# An antibody Fv against the MGS-like domain of carbamoyl phosphate synthase

The binder covers a patch of helices, strand residues and loops on the MGS-like domain of the carbamoyl phosphate synthase large chain from Pediococcus pentosaceus. All structures and binding effects described here are computed, not measured.

Target sequence: MHMPDHGKVLITVKDEDKGEAIDFARRFWELGYQLVATKGTAQTLAAHGLKVETVGKMTEENNIVDRIHDHRIQMVINTISDSTTSAADGIKIRSTALTYGVPLFTALDTVDAILQVLESQAFTTLHL

Starting Fv: VH: QVQLVQSGAEVKKPGSSVKVSCKASGGTFSDYVISWVRQAPGQGLEYLGYIYPRDGFTNYNEKFKGRVTITADKSTSTAYMELSSLRSEDTAVYYCARTPSRPFRPGLGLDVWGQGTMVTVSS VL: DVVMTQSPLSLPVTLGQPASISCRSSQSASKLFGEYLLNWFQQRPGQSPRRLIYKVSNRDSGVPDRFSGSGSGTDFTLKISRVEAEDVGVYYCMQVDPHDYTFGQGTKLEIK

This is the structural model for those sequences.
């Protein structure tokens, strides 16, 4: 798995995951990544003091899919709610990320594990 | 030993643009982050933004977002900073400085500085 | 928005005497792996800035051991144990945020 060492991380998560997303977003930000999020997620992150770029709705130009297609997003964190509408958007985001080779993480435990690895690598590099 | 050498002084009119170059020698240019910092006459230091020359990724100080563009050319080991819509308050010495990015070392930022480029904006 | 405030802004010192420069952050300084990302720079007259101290207390190569840094949280100090003529210049603290750098306004050190 190729993990970029900088760039934009898109965070778009279901409502029940937005609390955990704050911790993950802060950790990515502290590692030097820039944050991009959908409106609901971006509002949550901004309310907790994080600098985040809001990406447009799926029906707008320069939306999530356009940015992934154009490699203007380097990593995607996406969780899907049970709602039919949110599920459809999540599937499209995931299929686009897979099609264009953008790293995609769909489970919070996987995100936590990846962050621990990235943090461990940054710590080792910083002290050697 | 890493050295950063900048382009010469510029005199510009308000409303115009300036592009300052920063050529690196020594080390591996694609392993740097090149930052730009300015200092108005008699004033302190002000951060403008940075670039990862490896892939062209940039970050800009919000104050200058929309007016500053930072680029890099790996083939010549040169970074550039362009500031548009110049005003008299943009009169300053503009410095480039590096941070090692391979490995990433955020606490070791700005360890090598260029000599500075004076940009004077007057009518 | 972090503000770095230095004190004093002007520091006349007798040659051979100690000097102390304070730097205060409006918010607790950023950490990475338990270490504050707070650096000190020296700018001699007519020269580019030079990094002296990184991550609070680590001297750069070639920096005399009369320079030392300390502090935590919001309060940081640069000390010169015995001021030399070549120490004349302006000293800046800087908080390192992985995305931004925020400088203090500078402290001008002069020989009396």
């Amino acid at each position: 798995m190729h993990m970029p060492d900088h760039g934009k991380v898109l965070i778009t998560v279901k409502d029940e995951d937005k609390g955990e997303a704050i911790d993950f977003a802060r950790r990515f930000w502290e590692l030097g990544y820039q944050l991009v999020a959908t409106k609901g997620t971006a509002q949550t992150l901004a309310a907790h003091g994080l600098k985040v770029e809001t990406v447009g709705k799926m029906t707008e130009e320069n939306n999530i899919v356009d940015r992934i297609h154009d490699h203007r997003i380097q990593m995607v964190i996406n969780t899907i709610s049970d709602s039919t509408t949110s599920a459809a958007d999540g599937i499209k985001i995931r299929s686009t990320a897979l099609t264009y080779g953008v790293p995609l993480f769909t489970a919070l435990d996987t995100v936590d594990a990846i962050l621990q690895v990235l943090e461990s690598q940054a710590f080792t590099t910083l002290h050697l | 030993q890493v050295q950063l050498v900048q382009s010469g002084a510029e005199v510009k009119k308000p409303g115009s643009s300036v592009k300052v170059s920063c050529k690196a020698s020594g080390g591996t240019f694609s392993d740097y982050v090149i930052s730009w910092v300015r200092q108005a006459p008699g004033q302190g230091l002000e951060y403008l933004g940075y670039i990862y020359p490896r892939d062209g990724f940039t970050n800009y100080n919000e104050k200058f977002k929309g007016r500053v563009t930072i680029t890099a050319d790996k083939s010549t080991s040169t970074a550039y900073m362009e500031l548009s819509s110049l005003r008299s308050e943009d009169t300053a010495v503009y410095y480039c400085a590096r941070t090692p990015s391979r490995p990433f070392r955020p606490g070791l930022g700005l360890d090598v500085w260029g000599q500075g480029t004076m940009v004077t904006v007057s009518s | 928005d972090v503000v770095m405030t230095q004190s004093p802004l002007s520091l006349p010192v007798t040659l051979g005497q100690p000097a102390s420069i304070s730097c205060r952050s409006s918010q607790s300084a950023s950490k990475l792996f338990g270490e504050y990302l707070l650096n000190w720079f020296q700018q001699r007259p007519g020269q580019s800035p030079r990094r002296l101290i990184y991550k609070v207390s680590n001297r750069d190569s070639g920096v005399p051991d009369r320079f030392s840094g300390s502090g935590s949280g919001t309060d940081f100090t640069l000390k010169i144990s015995r001021v030399e003529a070549e120490d004349v210049g302006v000293y800046y603290c800087m908080q390192v945020d992985p995305h931004d750098y925020t400088f203090g306004q500078g402290t001008k050190l002069e020989i009396k």

Binder residues are marked HC (heavy chain) or LC (light chain), and unmarked residues belong to the target. Numbering is sequential along each chain. Each variant is built from, and compared with, the best design so far, called the parent sequence.

## The CDR loops around the site

Problem: HC Leu110Met and LC Lys31Gly replace residues with no stable target contact. Are they predicted to weaken binding?

Solution: Probably, so the parent sequence stays. The variant cannot be placed reliably on the target, and the contacts offer no explanation.

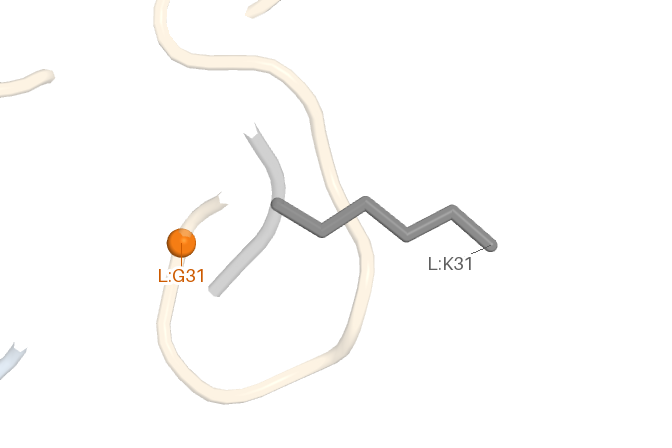
LC Lys31Gly is shown with no target residue near enough to draw; close-ups colour old side chains gray, new ones orange and target residues blue. The close-ups each come from a single predicted structure, whose polar contacts are dashed; the description keeps to bonds found in a majority of the models.

Problem: HC Arg54His replaces a salt-bridge partner of Asp5. LC His99Glu replaces a ring that hydrogen-bonds to Trp29 and the Tyr33 backbone and touches Gln34. Is this a predicted improvement?

Solution: No, it is a step backward, with no dependable binding geometry. Losing either set of interactions could be responsible.

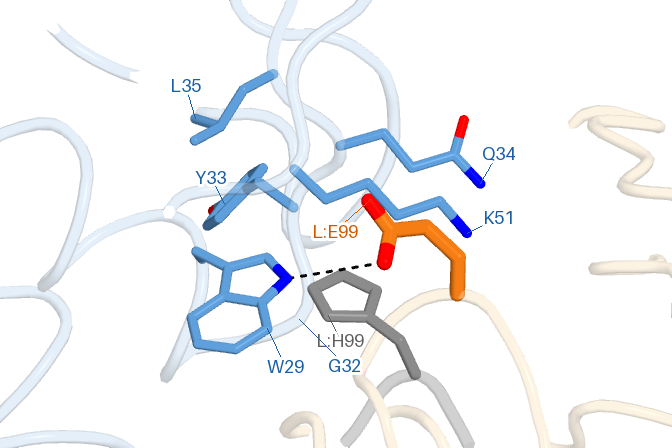
LC His99Glu is shown with target Trp29, Tyr33, Gln34 and Lys51.

Problem: LC Leu32Arg changes a residue resting against Leu126, and LC Asn58Glu one without lasting contact. Is this variant expected to outperform the parent sequence?

Solution: No, it underperforms, and its placement is uncertain. A charge beside hydrophobic Leu126 is a plausible cause, though neither edit is tested alone.

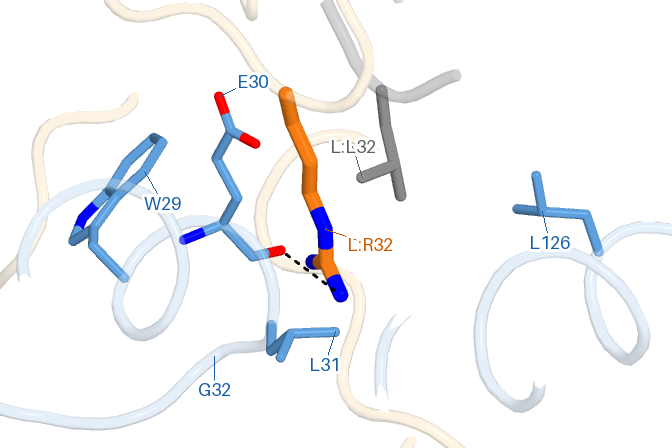
LC Leu32Arg is shown with target Trp29, Glu30, Leu31 and Leu126.

## The target's C-terminal helix and N-terminal loop

Problem: Suppose HC Arg105Ile and LC Lys55Trp are present. Both old residues graze Leu126, and the arginine also grazes Thr125. Is the Fv a poorer predicted binder?

Solution: No, a better one, and it becomes the parent sequence. The isoleucine meets Ala122 and Thr125, the tryptophan covers Leu126, and HC Pro106 reaches Leu31, although LC His99 loses its Trp29 hydrogen bond. Nonpolar side chains probably suit this helix face better than charges.

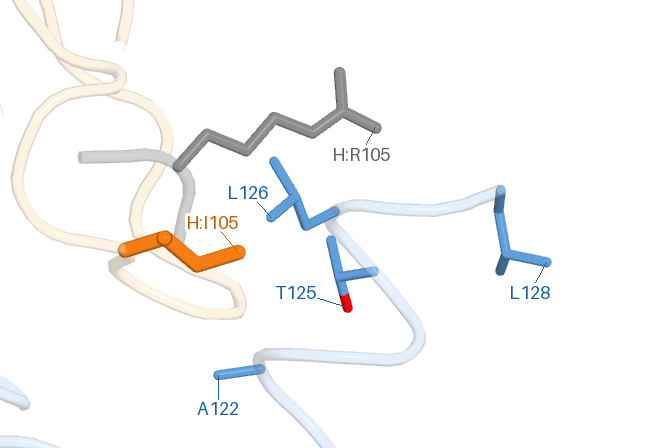
HC Arg105Ile is shown with target Ala122, Thr125, Leu126 and Leu128.

Problem: LC Gly34Glu alters a position without stable contact, and LC Trp55Lys removes the ring against Leu126. Claim: predicted binding stays about equal. True or false?

Solution: True, and the parent sequence stays. The glutamate finds no partner and the lysine only brushes Leu126. New HC contacts with Gln34 and Gln74 may offset the lost packing, or the tryptophan may contribute little.

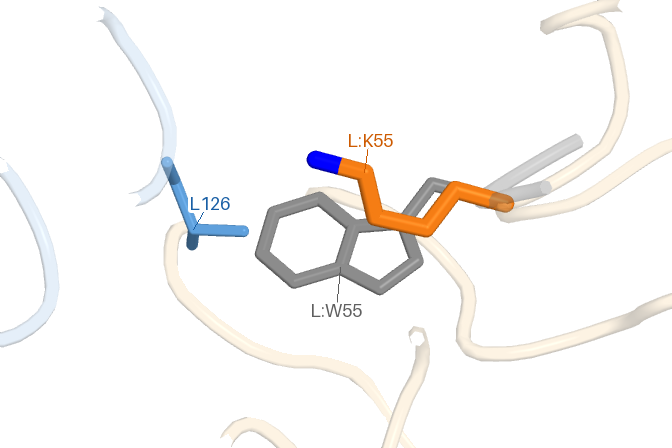
LC Trp55Lys is shown with target Leu126.

Problem: HC Phe57 lies against His6, Gly7, Lys8 and Gln34, and LC Phe33 against Glu119, Ala122 and Phe123. Would you expect HC Phe57Tyr with LC Phe33Tyr to help engagement?

Solution: No, they are predicted to hinder it. HC Tyr57 hydrogen-bonds to Gln34 but leaves Lys8, while LC Tyr33 moves to Leu126. Either added hydroxyl may disturb a close fit.

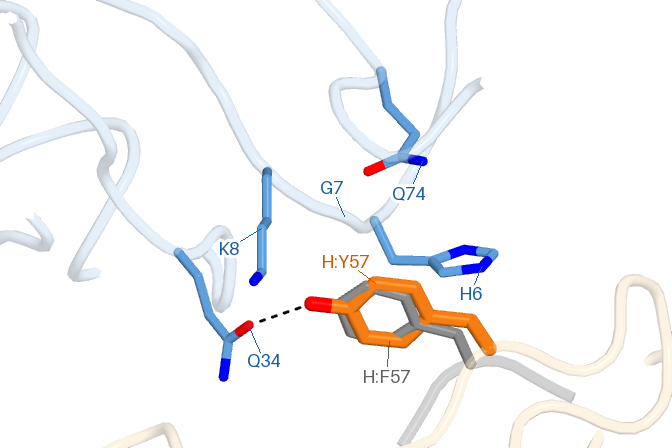
HC Phe57Tyr is shown with target His6, Gly7, Lys8 and Gln34.

Problem: HC Ile105Asp replaces the contact with Ala122 and Thr125. LC Asp97Glu lengthens a residue that touches Trp29 and pairs with Lys51. Does predicted binding weaken?

Solution: Yes, greatly, and no reliable complex emerges. Burying a carboxylate against the helix is probably costly, though the longer LC side chain may also fit poorly.

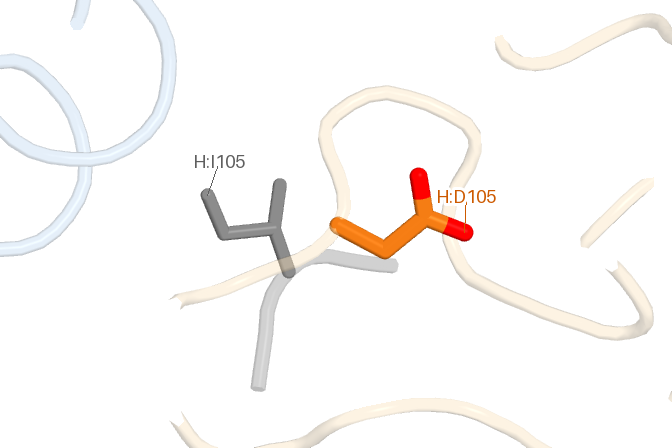
HC Ile105Asp is shown with the old binder overlaid on the new pose and no target residue within drawing range.

Problem: LC Phe33Tyr alters the ring against Glu119, Ala122 and Phe123, and LC Trp55Lys the ring against Leu126. Does this pairing improve predicted binding?

Solution: No, it is on par and is not kept. The tyrosine touches Glu119, Phe123 and Leu126, with a backbone hydrogen bond to His127. The lysine lies against Leu126 and hydrogen-bonds to its backbone. This tolerance suggests that HC Phe57Tyr is the costlier tyrosine edit.

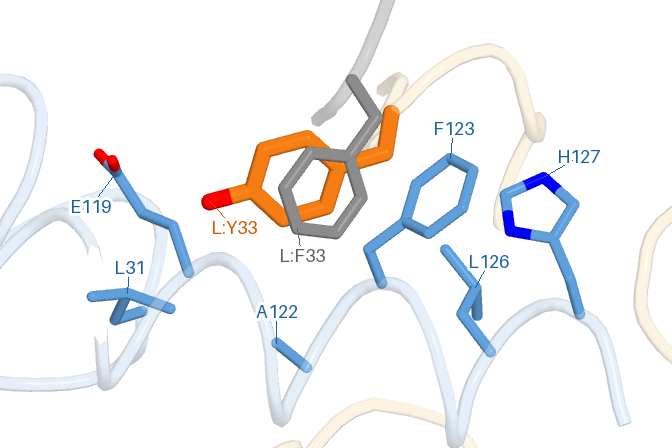
LC Phe33Tyr is shown with target Glu119, Phe123, Leu126 and His127.

## Between the target's helices

Problem: HC Pro106Leu and LC Trp55Lys replace residues touching Leu31 and Leu126, respectively. Is it fair to expect this variant to outperform the parent sequence?

Solution: No, it is predicted to underperform. The leucine only skims Gly32 and the lysine His127, while neighbouring CDR-H3 residues lose helix contacts. Since the lysine is tolerated in other variants, the proline's hold on loop shape probably matters.

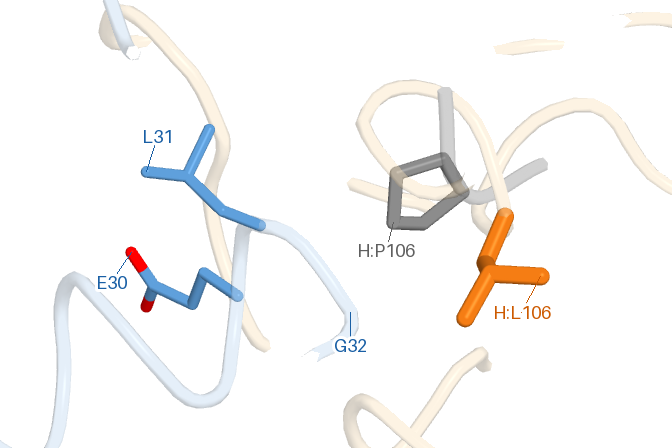
HC Pro106Leu is shown with target Glu30, Leu31 and Gly32.

Problem: Suppose LC Phe33Leu replaces the ring against Glu119, Ala122 and Phe123, while LC Tyr54Trp enlarges a framework residue that scarcely reaches Leu126. Is predicted binding poorer?

Solution: No, about as good as before, and the parent sequence stays. The leucine keeps the same partners and the tryptophan settles against Leu126. LC position 33 seems to need hydrophobic bulk more than aromaticity.

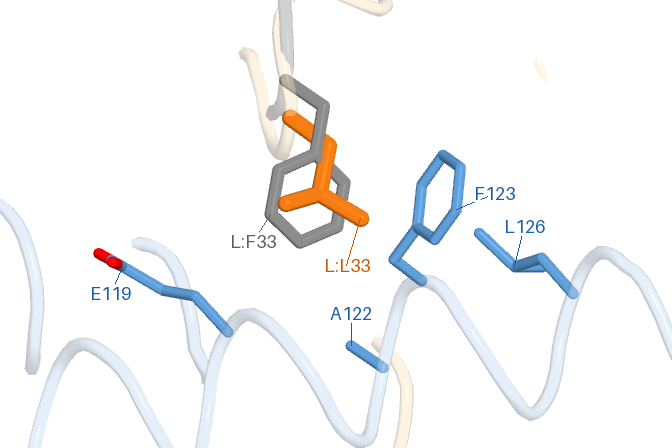
LC Phe33Leu is shown with target Glu119, Ala122, Phe123 and Leu126.

Problem: HC Ile105Arg replaces the contact with Ala122 and Thr125, and LC Lys31Glu reverses a charge that grazes Glu30. Claim: predicted binding is about unchanged. True or false?

Solution: False; it is far worse, with no trustworthy placement. Charge at HC position 105 again looks unfavorable, and repulsion from Glu30 may add to the cost.

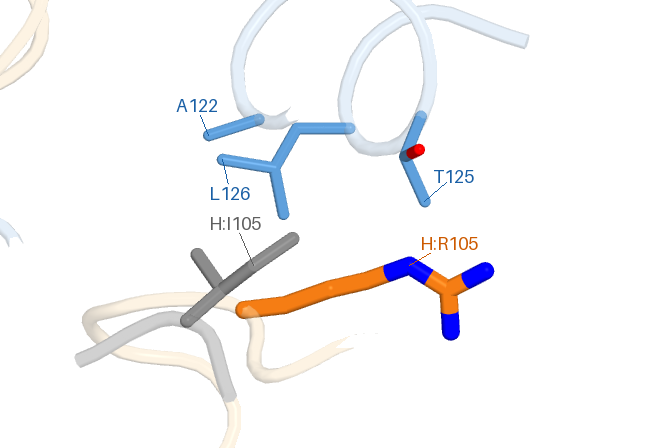
HC Ile105Arg is shown with target Ala122, Thr125 and Leu126.

Problem: HC Ile105Gly removes the side chain against Ala122 and Thr125, and HC Gly107Phe adds one where there is no lasting contact. Would you expect this to help engagement?

Solution: Yes, the predicted gain is large, and this becomes the parent sequence. The glycine makes no stable contact, the phenylalanine meets Leu31 and Leu126, and the Fv shifts. HC Glu62 gains a salt bridge to Lys51 as HC Arg54 loses its bridge to Asp5. Glycine's flexibility may let the ring reach the leucines, but neither edit can be credited alone.

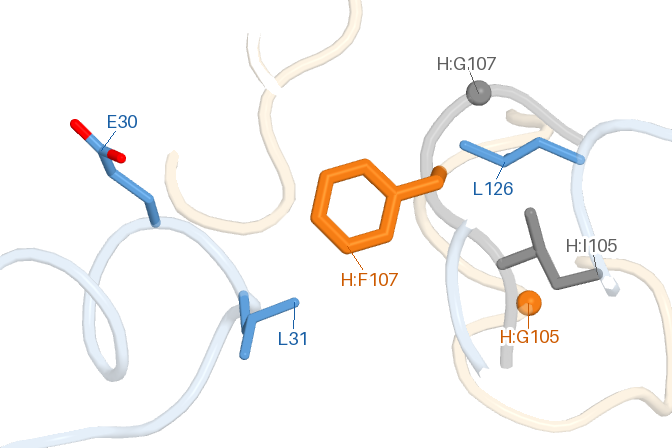
HC Ile105Gly and Gly107Phe are shown with target Glu30, Leu31 and Leu126, the old binder overlaid on the new pose.

## From target Leu126 to His6

Problem: LC Gly34Asp changes a position without stable contact, and LC Trp55Lys replaces the ring against Leu126. Do they weaken predicted binding?

Solution: No, they strengthen it slightly, and both are carried forward. The aspartate has no steady partner, while the lysine lies along Leu126 and hydrogen-bonds to its backbone. That bond may help, but it also appears in an earlier, neutral variant, so the cause is unclear.

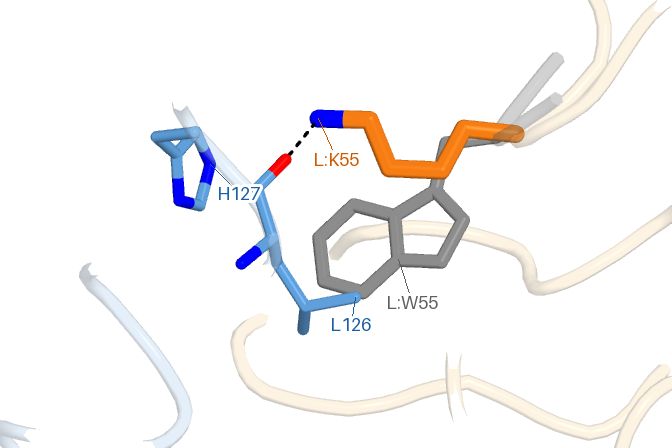
LC Trp55Lys is shown with target Leu126 and His127.

Problem: HC Phe107Tyr modifies the ring against Leu31, and LC Leu32Ile reshapes a contact with Leu126. Is this a predicted improvement?

Solution: No, it is on par and is not kept. The tyrosine hydrogen-bonds to the Glu30 backbone and touches Leu31, Ala122 and Leu126, while the isoleucine meets Glu119. LC Tyr36 takes over His127 from LC Glu35. The rearranged contacts seem to balance out.

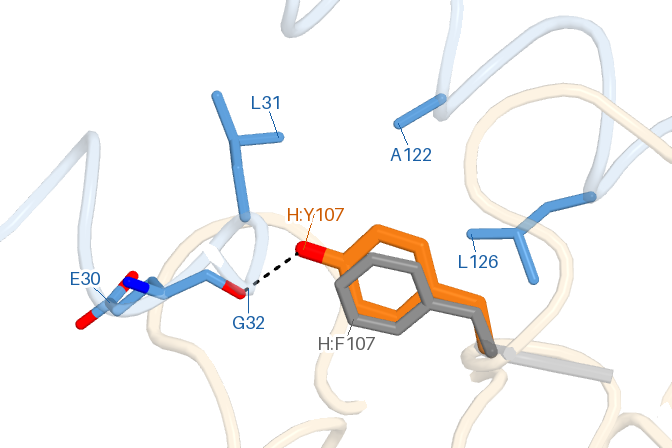
HC Phe107Tyr is shown with target Glu30, Leu31, Ala122 and Leu126.

Problem: HC Phe57Ala removes the ring against His6, Gly7 and Gln34. LC His99Val replaces a residue that touches Trp29 and Gly32 and hydrogen-bonds to the Trp29 backbone. Is this variant expected to outperform the parent sequence?

Solution: No, it underperforms. The alanine hardly reaches His6, and the valine keeps only Gly32. The smaller side chains probably leave too much surface uncovered, though their effects are not separated.

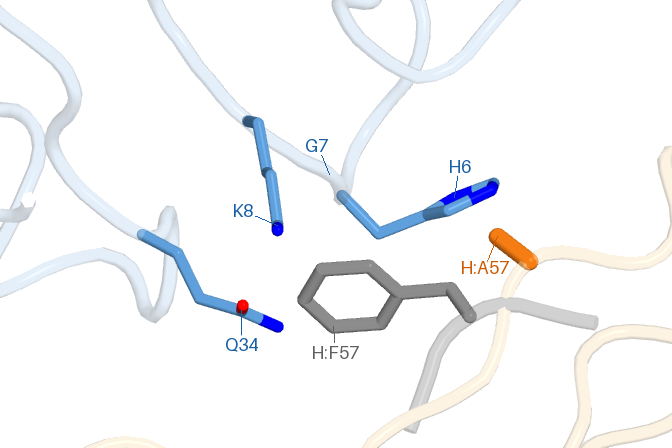
HC Phe57Ala is shown with target His6, Gly7, Lys8 and Gln34.

## The whole interface

The best design carries HC Arg105Gly, HC Gly107Phe and LC Gly34Asp. It is predicted to bind far better than the start, with a confidently modelled interface.

Final Fv: VH: QVQLVQSGAEVKKPGSSVKVSCKASGGTFSDYVISWVRQAPGQGLEYLGYIYPRDGFTNYNEKFKGRVTITADKSTSTAYMELSSLRSEDTAVYYCARTPSRPFGPFLGLDVWGQGTMVTVSS VL: DVVMTQSPLSLPVTLGQPASISCRSSQSASKLFDEYLLNWFQQRPGQSPRRLIYKVSNRDSGVPDRFSGSGSGTDFTLKISRVEAEDVGVYYCMQVDPHDYTFGQGTKLEIK

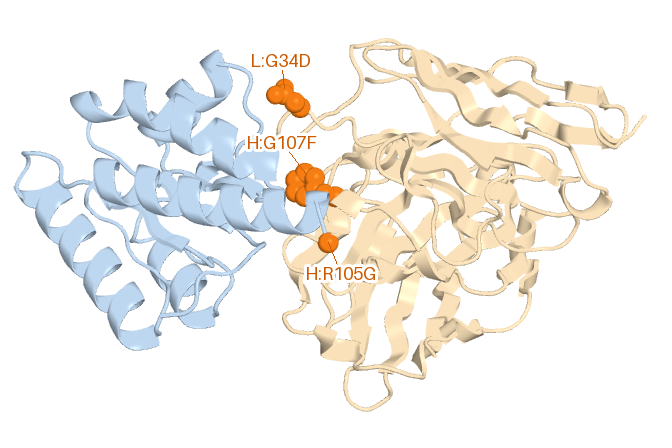
The final complex shows the target in pale blue, the binder in pale orange and side chains that differ from the start as orange spheres.

The predictions favor hydrophobic coverage of Leu31 and the C-terminal helix. HC Phe104 spans Leu31, Tyr33, Leu118 and Ala122, beside phenylalanine or tyrosine at HC position 107, paired with glycine at HC position 105. The LC adds an aliphatic residue at position 32, a bulky hydrophobic one at 33, and lysine or tryptophan at 55 against Leu126.

Across the site, they favor keeping HC Phe57 against His6 and Gln34, and LC His99 hydrogen-bonded to Trp29. Because the edits come in pairs, the cautions are inferences: avoid charge at HC position 105 or LC position 32, replacement of HC Pro106, and loss of the rings at HC position 57 and LC position 99.